Student: The target is a toxin from the PVC group: MKKVFDWNNAKNKKLIKERHISFEAVVSLIESGNIIALVTGKGKYAHQKQFIVELNRYIYVIPFVEDEKKIFLKTIIPSRRLTKKFLSGGTGHEKI

The starting nanobody is: QVQLQESGGGLVQAGGSLRLTCALSERTFQMGVLGWFRQPPGKEREFVASLRTFNGRTHYTDSVKGRFTISRDNAENTLYLQMNSLKTEDTAVYYCAAGRSRGPRLPSSYYYWGQGTQVTVSS

Here is the predicted structure of the unmutated complex.
């Protein structure tokens, strides 16, 4: 069953104004299947999930909550750490 | 730390079946795509199958369609490759991998790789 994406419209306007990125752009990436990871939170954040996506050569973290019908996106957070990790060469991790 | 561990390889007669298992850490199981690659003797590593974690969509290389099935167990963080109707040309080292879902057939899309398990199909 396909879930509907939703978000706070005022938050979206603020993200567009301040960060030049929208929830619509992020949803387009997710629906085309272009994600880095889908992460469940740790410890006290285990109920929160995150999309990790690449847009315009930068990595963003999109925390969200969901129910059976909806995925509600909370915000879009640029991540310098994950950008360095996933976009700085694409080398595999050392296994030993 | 070991991030992915394959098992289930071995020697099998043509026409037989094997099921490969990949145990993944919770972190690597959450990557955008999980996949299987193989390296036949004297050849480069090639794509076998992938599974996109968000929507469960699968892709297969043409030579294994209808014979191989990729699947997962979310409770156990485990990826499987069921290989049926095996042929001698399926002989290879099989690798489990996890990465981003853009370009799931490309090795460069995968950030984490297992050590590999040998599958040998005898005639």
């Amino acid at each position: 069953m396909k879930k509907v994406f939703d978000w706070n419209n005022a938050k979206n306007k603020k993200l567009i104004k301040e960060r030049h990125i929208s929830f619509e752009a992020v949803v387009s990436l997710i629906e085309s299947g272009n994600i880095i990871a889908l992460v469940t939170g740790k410890g006290k954040y285990a109920h929160q999930k995150q999309f990790i996506v690449e847009l315009n050569r930068y990595i963003y973290v999109i925390p969200f909550v969901e129910d059976e019908k909806k995925i509600f996106l909370k915000t879009i957070i640029p991540s310098r750490r994950l950008t360095k990790k996933f976009l700085s060469g694409g080398t595999g991790h050392e296994k030993i | 730390q070991v991030q992915l561990q394959e098992s289930g390889g071995g020697l099998v007669q043509a026409g037989g079946s094997l099921r490969l298992t990949c145990a993944l850490s919770e972190r690597t199981f959450q990557m955008g795509v999980l996949g299987w690659f193989r390296q036949p003797p004297g050849k480069e590593r090639e794509f076998v199958a992938s599974l996109r974690t968000f929507n469960g969509r699968t892709h297969y290389t043409d030579s294994v369609k209808g014979r191989f099935t990729i699947s997962r167990d979310n409770a156990e963080n485990t990826l499987y490759l069921q290989m049926n109707s095996l042929k001698t040309e399926d002989t290879a080292v099989y690798y489990c991998a996890a990465g981003r879902s853009r370009g799931p057939r490309l090795p460069s899309s995968y950030y984490y790789w297992g050590q590999g398990t040998q599958v040998t199909v005898s005639s």

All structures and binding outcomes here are computed, and none has been measured.

Numbering each chain sequentially, would you keep or drop the binder mutant Phe54→Arg/Ser101→Tyr? Phe54 rests against the target's Ile30, Leu38, Phe51 and Ile71, while Ser101 hydrogen-bonds to the backbone of Gly33 and Ile35.

Tutor: Drop it; predicted binding suffers badly, and no reliable complex emerges. Burying a charge among hydrophobic residues or crowding the backbone bonds could each explain it.

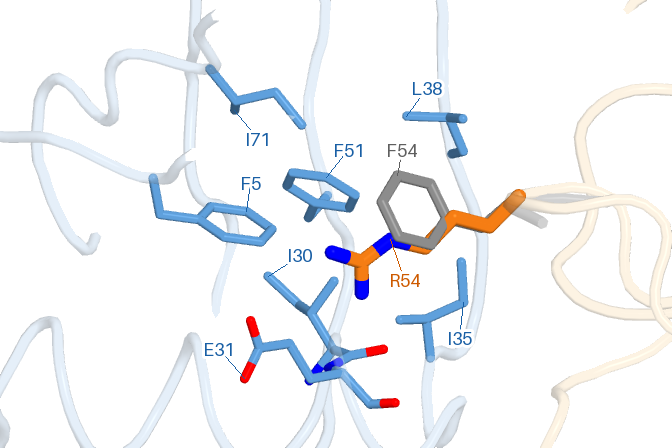
Phe54→Arg overlaid on the earlier pose near Ile30, Leu38 and Phe51, with the old side chain gray, the new orange and target residues blue. In every panel, a dashed line is a polar contact in that particular model; a bond that most other predictions lack is treated as absent in the text.

Student: Is Arg100→Gln/Tyr111→Trp harmful or helpful? Arg100 lies against the target's Ile36 and forms a salt bridge with Glu54; Tyr111 contacts its Phe86.

Tutor: Very harmful, apparently: the prediction finds no convincing pose. Glutamine cannot form that salt bridge, though the larger ring at 111 may also matter.

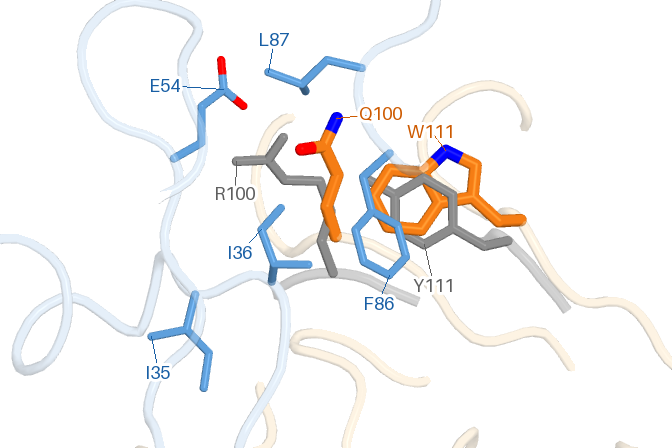
Arg100→Gln/Tyr111→Trp beside target Ile36, Glu54 and Phe86.

Student: Assess Phe54→Trp/Arg100→Tyr, which changes the residues at the target's Ile30 patch and its Glu54.

Tutor: It is predicted to lose much affinity, with no dependable pose. Tryptophan may be too bulky, and tyrosine lacks arginine's charge.

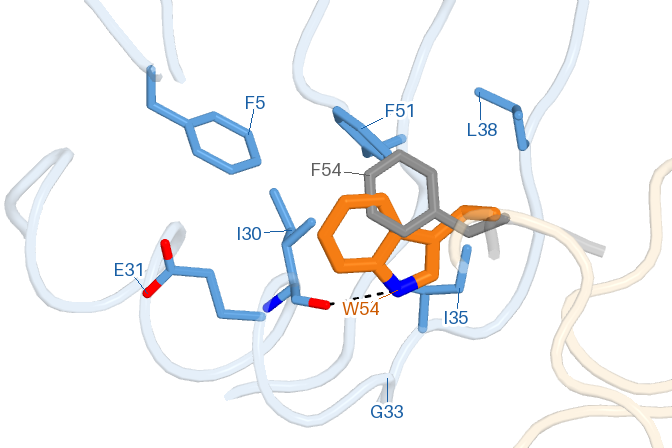
Phe54→Trp near target Ile30, Leu38 and Phe51.

Student: With Gln30→Leu/Arg102→Ser, should we expect improvement? Gln30 pairs backbones with the target's Leu38 and touches Val39; Arg102 leans on its Asn34.

Tutor: No, expect a steep decline and an uncertain pose. Leucine could make the same backbone bond, so the cause is unclear.

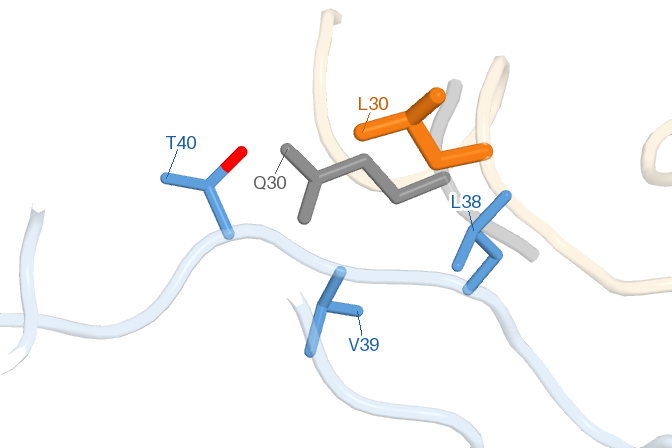
Gln30→Leu beside target Leu38 and Val39.

Student: How does binding shift, if at all, with Arg27→Lys/Tyr111→Ser? Arg27 sits near the target's like-charged Lys85, and Tyr111 against Phe86.

Tutor: Predicted binding shifts far downward, without a credible pose. Lysine retains the positive charge, while serine removes an aromatic contact, perhaps the costlier change.

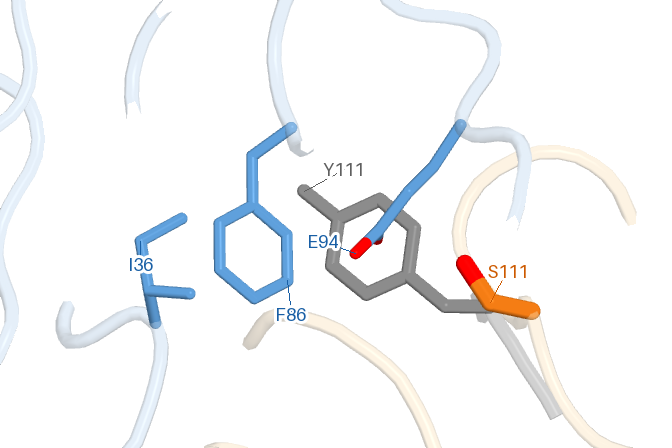
Tyr111→Ser near target Ile36 and Phe86.

Student: Would you keep or drop Tyr111→His alone, at that same Phe86 contact?

Tutor: Drop it; computed binding falls sharply and no trustworthy pose remains. A smaller, more polar ring probably covers Phe86 poorly.

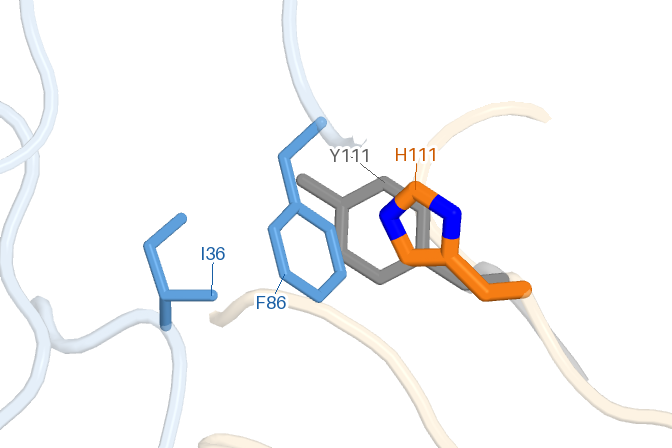
Tyr111→His near target Ile36 and Phe86.

Student: Is Gln30→Val, alongside the target's Leu38 and Val39, harmful or helpful?

Tutor: Helpful, according to the prediction, making this the best design so far. Val30 keeps the backbone bond to Leu38 but no longer touches Val39. As the pose shifts, binder Thr28 pairs backbones with Thr40, Phe29 settles on Ala37 and Val39, and Arg102 leaves Asn34. Valine favors an extended backbone, which may help the loop line up with the target's strand.

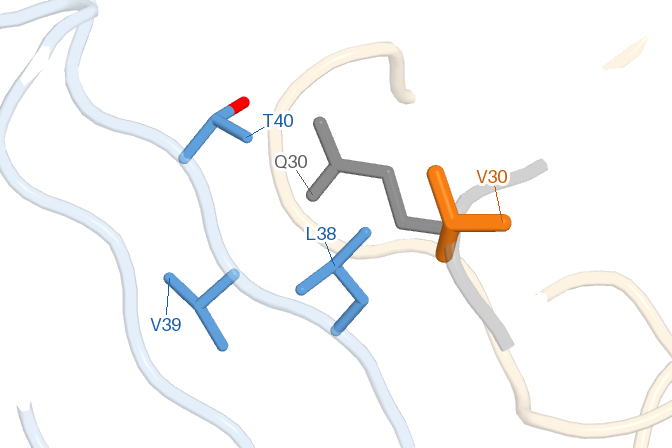
Gln30→Val beside target Leu38, Val39 and Thr40.

Student: Building on Val30, assess Phe29→Asn/Arg100→Tyr. Phe29 touches the target's Ala37, Val39 and Phe86, and Arg100 still meets Ile36 and Glu54.

Tutor: A large affinity loss is predicted. Asn29 finds no stable partner, while Tyr100 contacts both residues, with a hydrogen bond replacing the salt bridge. The pose moves, breaking the binder's Thr28 backbone bond and Met31 contact with Ile36, and bringing Arg27 near Lys85. Lost hydrophobic cover and lost charge pairing may both contribute.

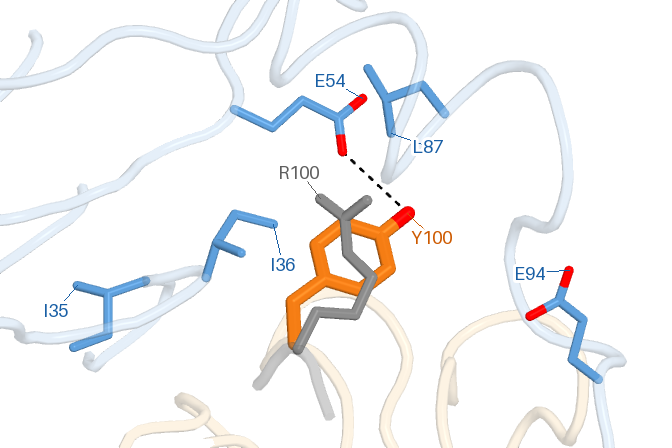
Arg100→Tyr near target Ile36 and Glu54.

Student: Should we expect improvement from Ser101→Tyr/Tyr111→Ser? Ser101 bonds to the target's Gly33 and Ile35, and Tyr111 both contacts Phe86 and hydrogen-bonds to its backbone.

Tutor: No, expect a severe decline, with no well-defined complex. Serine probably cannot reach Phe86, and tyrosine may not fit at 101.

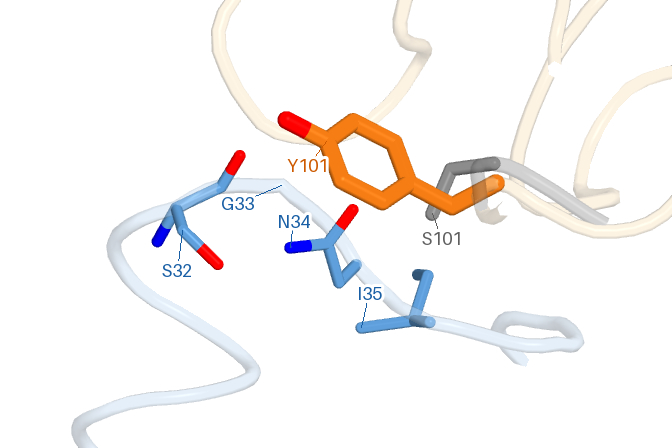
Ser101→Tyr overlaid on the earlier pose near target Gly33 and Ile35.

Student: How does binding shift with Phe54→Leu? The ring currently touches the target's Ile30 and Phe51.

Tutor: It shifts upward in the prediction, so Leu54 joins Val30 in the best design so far. Leucine contacts Gly33, Ile35 and Phe51, although binder Met31 loses touch with Phe86. A smaller hydrophobic side chain seems to fit this patch better.

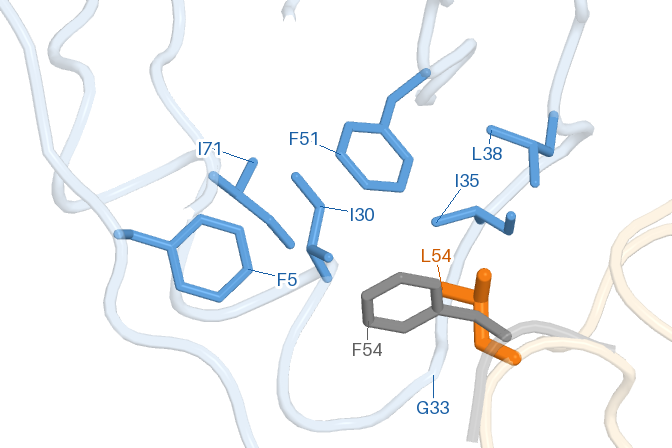
Phe54→Leu among target Ile30, Gly33, Ile35 and Phe51.

Student: Would you keep or drop Val30→Gln/Tyr111→Leu? Val30 pairs with the target's Leu38 backbone, and Tyr111 holds Phe86.

Tutor: Drop it; predicted binding is far poorer and the pose unreliable. This undoes an earlier gain and removes tyrosine's ring and hydroxyl, so both may contribute.

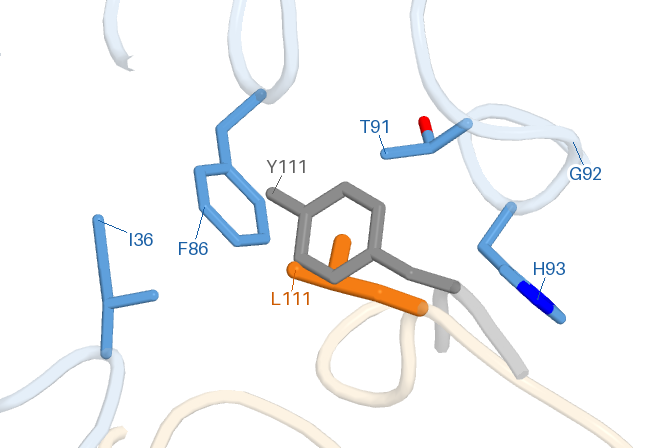
Tyr111→Leu near target Ile36 and Phe86.

Student: Is Gly32→Val/Asn55→Lys harmful or helpful? Gly32 pairs backbones with the target's Ile36, while Asn55 only grazes Ser32 and Gly33.

Tutor: Very harmful, apparently, with no convincing pose predicted. Valine may obstruct the close backbone approach, though lysine cannot be ruled out.

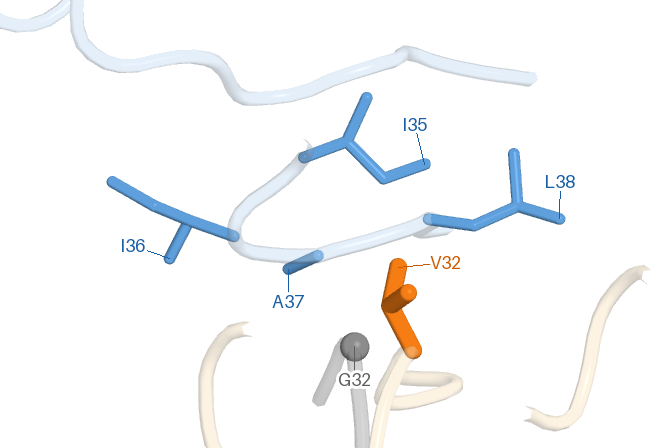
Gly32→Val beside target Ile35, Ile36 and Ala37.

Student: Assess Tyr111→Gly, again opposite the target's Phe86.

Tutor: Expect a large affinity loss, with no dependable complex. Glycine supplies neither ring nor hydroxyl, reinforcing the inference that this side chain anchors the binder.

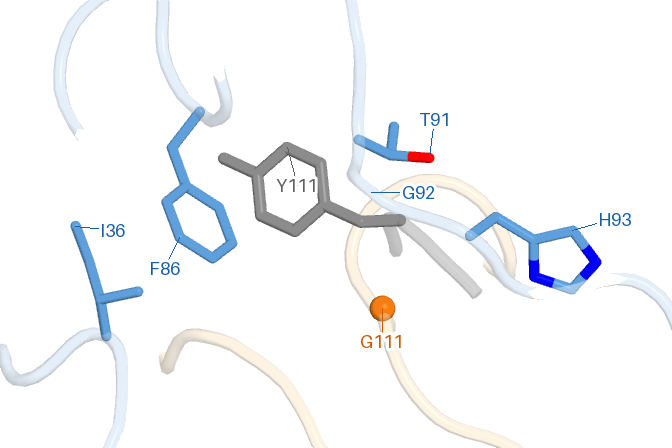
Tyr111→Gly near target Ile36 and Phe86.

Student: If we introduce Gly32→Tyr alone, at the backbone bond to the target's Ile36, should we expect improvement?

Tutor: No, expect a sharp decline and no credible pose. There is probably too little room here for a bulky side chain.

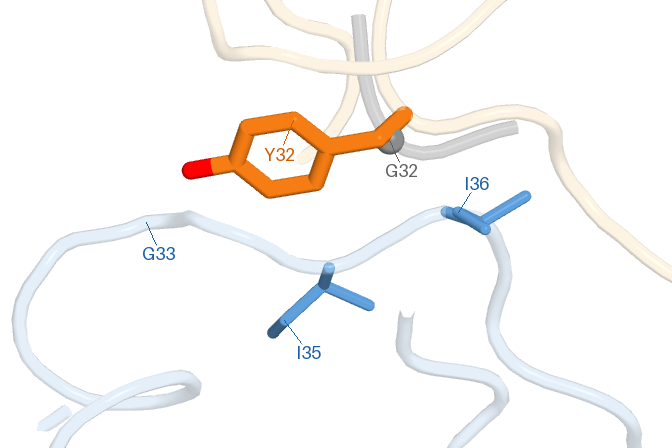
Gly32→Tyr near target Gly33, Ile35 and Ile36.

Student: How does binding shift with Ser108→Asn? Ser108 just brushes the target's Gly92 and His93.

Tutor: Predicted binding hardly shifts, so Ser108 stays. Asparagine makes no lasting contact, suggesting this position is peripheral.

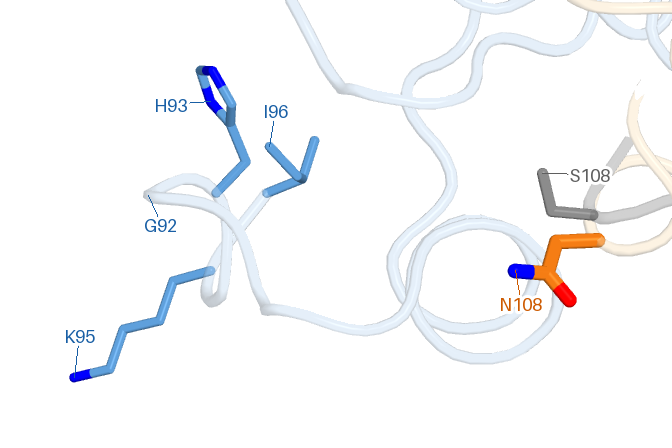
Ser108→Asn near target Gly92 and His93.

Student: Would you keep or drop Gly99→Asn/Tyr111→Pro? Gly99 skims the target's Ile36, and Tyr111 engages Phe86.

Tutor: Drop it; computed binding suffers greatly and the pose is uncertain. Losing tyrosine could suffice, leaving asparagine's effect unknown.

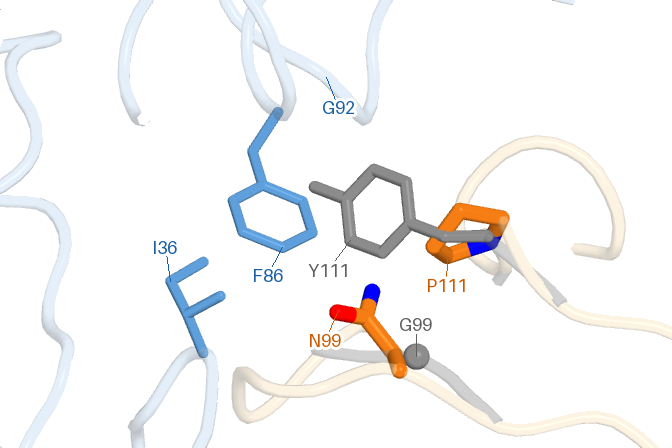
Gly99→Asn/Tyr111→Pro overlaid on the earlier pose near target Ile36 and Phe86.

Student: Is Phe29→Ile/Arg52→Asn harmful or helpful? Phe29 contacts the target's Ala37, Val39 and Phe86, and Arg52 hydrogen-bonds to its Ser32 backbone.

Tutor: Very helpful, the prediction says, and both mutations are kept. Ile29 nestles against Val39 and Ile96, while Asn52 bonds to the Gly33 backbone. Binder Thr28 also gains contact with Lys42, and Met31 with Ala37. The more compact side chains may allow a closer fit, but their contributions cannot be separated.

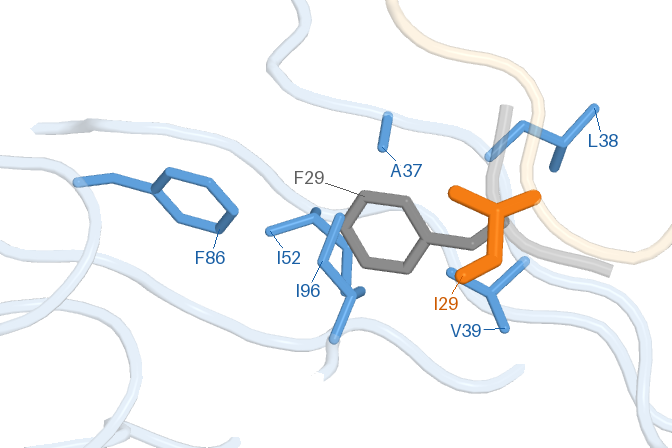
Phe29→Ile near target Ala37, Val39, Phe86 and Ile96.

Student: Which design is best overall, and what does this target want?

Tutor: The best carries Phe29→Ile/Gln30→Val/Arg52→Asn/Phe54→Leu, with a confidently modelled interface and far better predicted binding than the start: QVQLQESGGGLVQAGGSLRLTCALSERTIVMGVLGWFRQPPGKEREFVASLNTLNGRTHYTDSVKGRFTISRDNAENTLYLQMNSLKTEDTAVYYCAAGRSRGPRLPSSYYYWGQGTQVTVSS

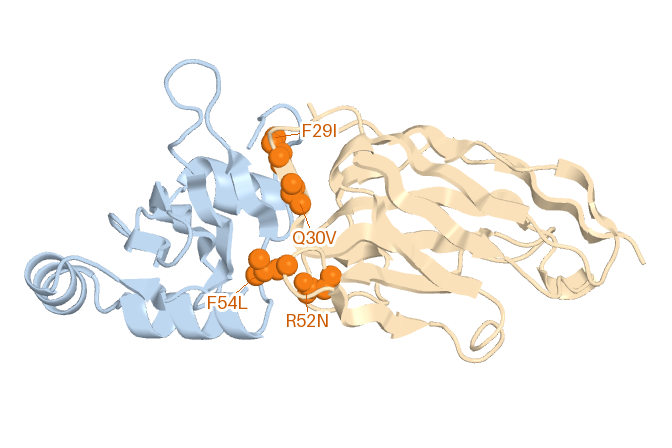
The whole final complex, with the target pale blue, the binder pale orange and the mutated side chains as orange spheres.

Tutor: The predictions favor a binder that pairs backbones with the target's exposed strand: Thr28 with Thr40, Val30 with Leu38, and Gly32 with Ile36. Valine suits position 30, and glycine suits 32. They also favor moderately sized hydrophobic residues, with binder Ile29 and Met31 covering Ala37, Val39 and Ile96, and Leu54 against Ile30 and Ile35.

Around that core, the favored design uses the small polar Asn52 and Ser101 to bond to the target's backbone at Gly33, Arg100 to pair with Glu54, Tyr111 to cover Phe86, and Tyr112 to hydrogen-bond to Lys85.

The clearest things to avoid are bulk at binder position 32 and replacing Tyr111. A polar residue at 29, charge or extra bulk at 54, losing the charge at 100 and a large ring at 101 also look unfavorable, though that evidence comes only from double mutants.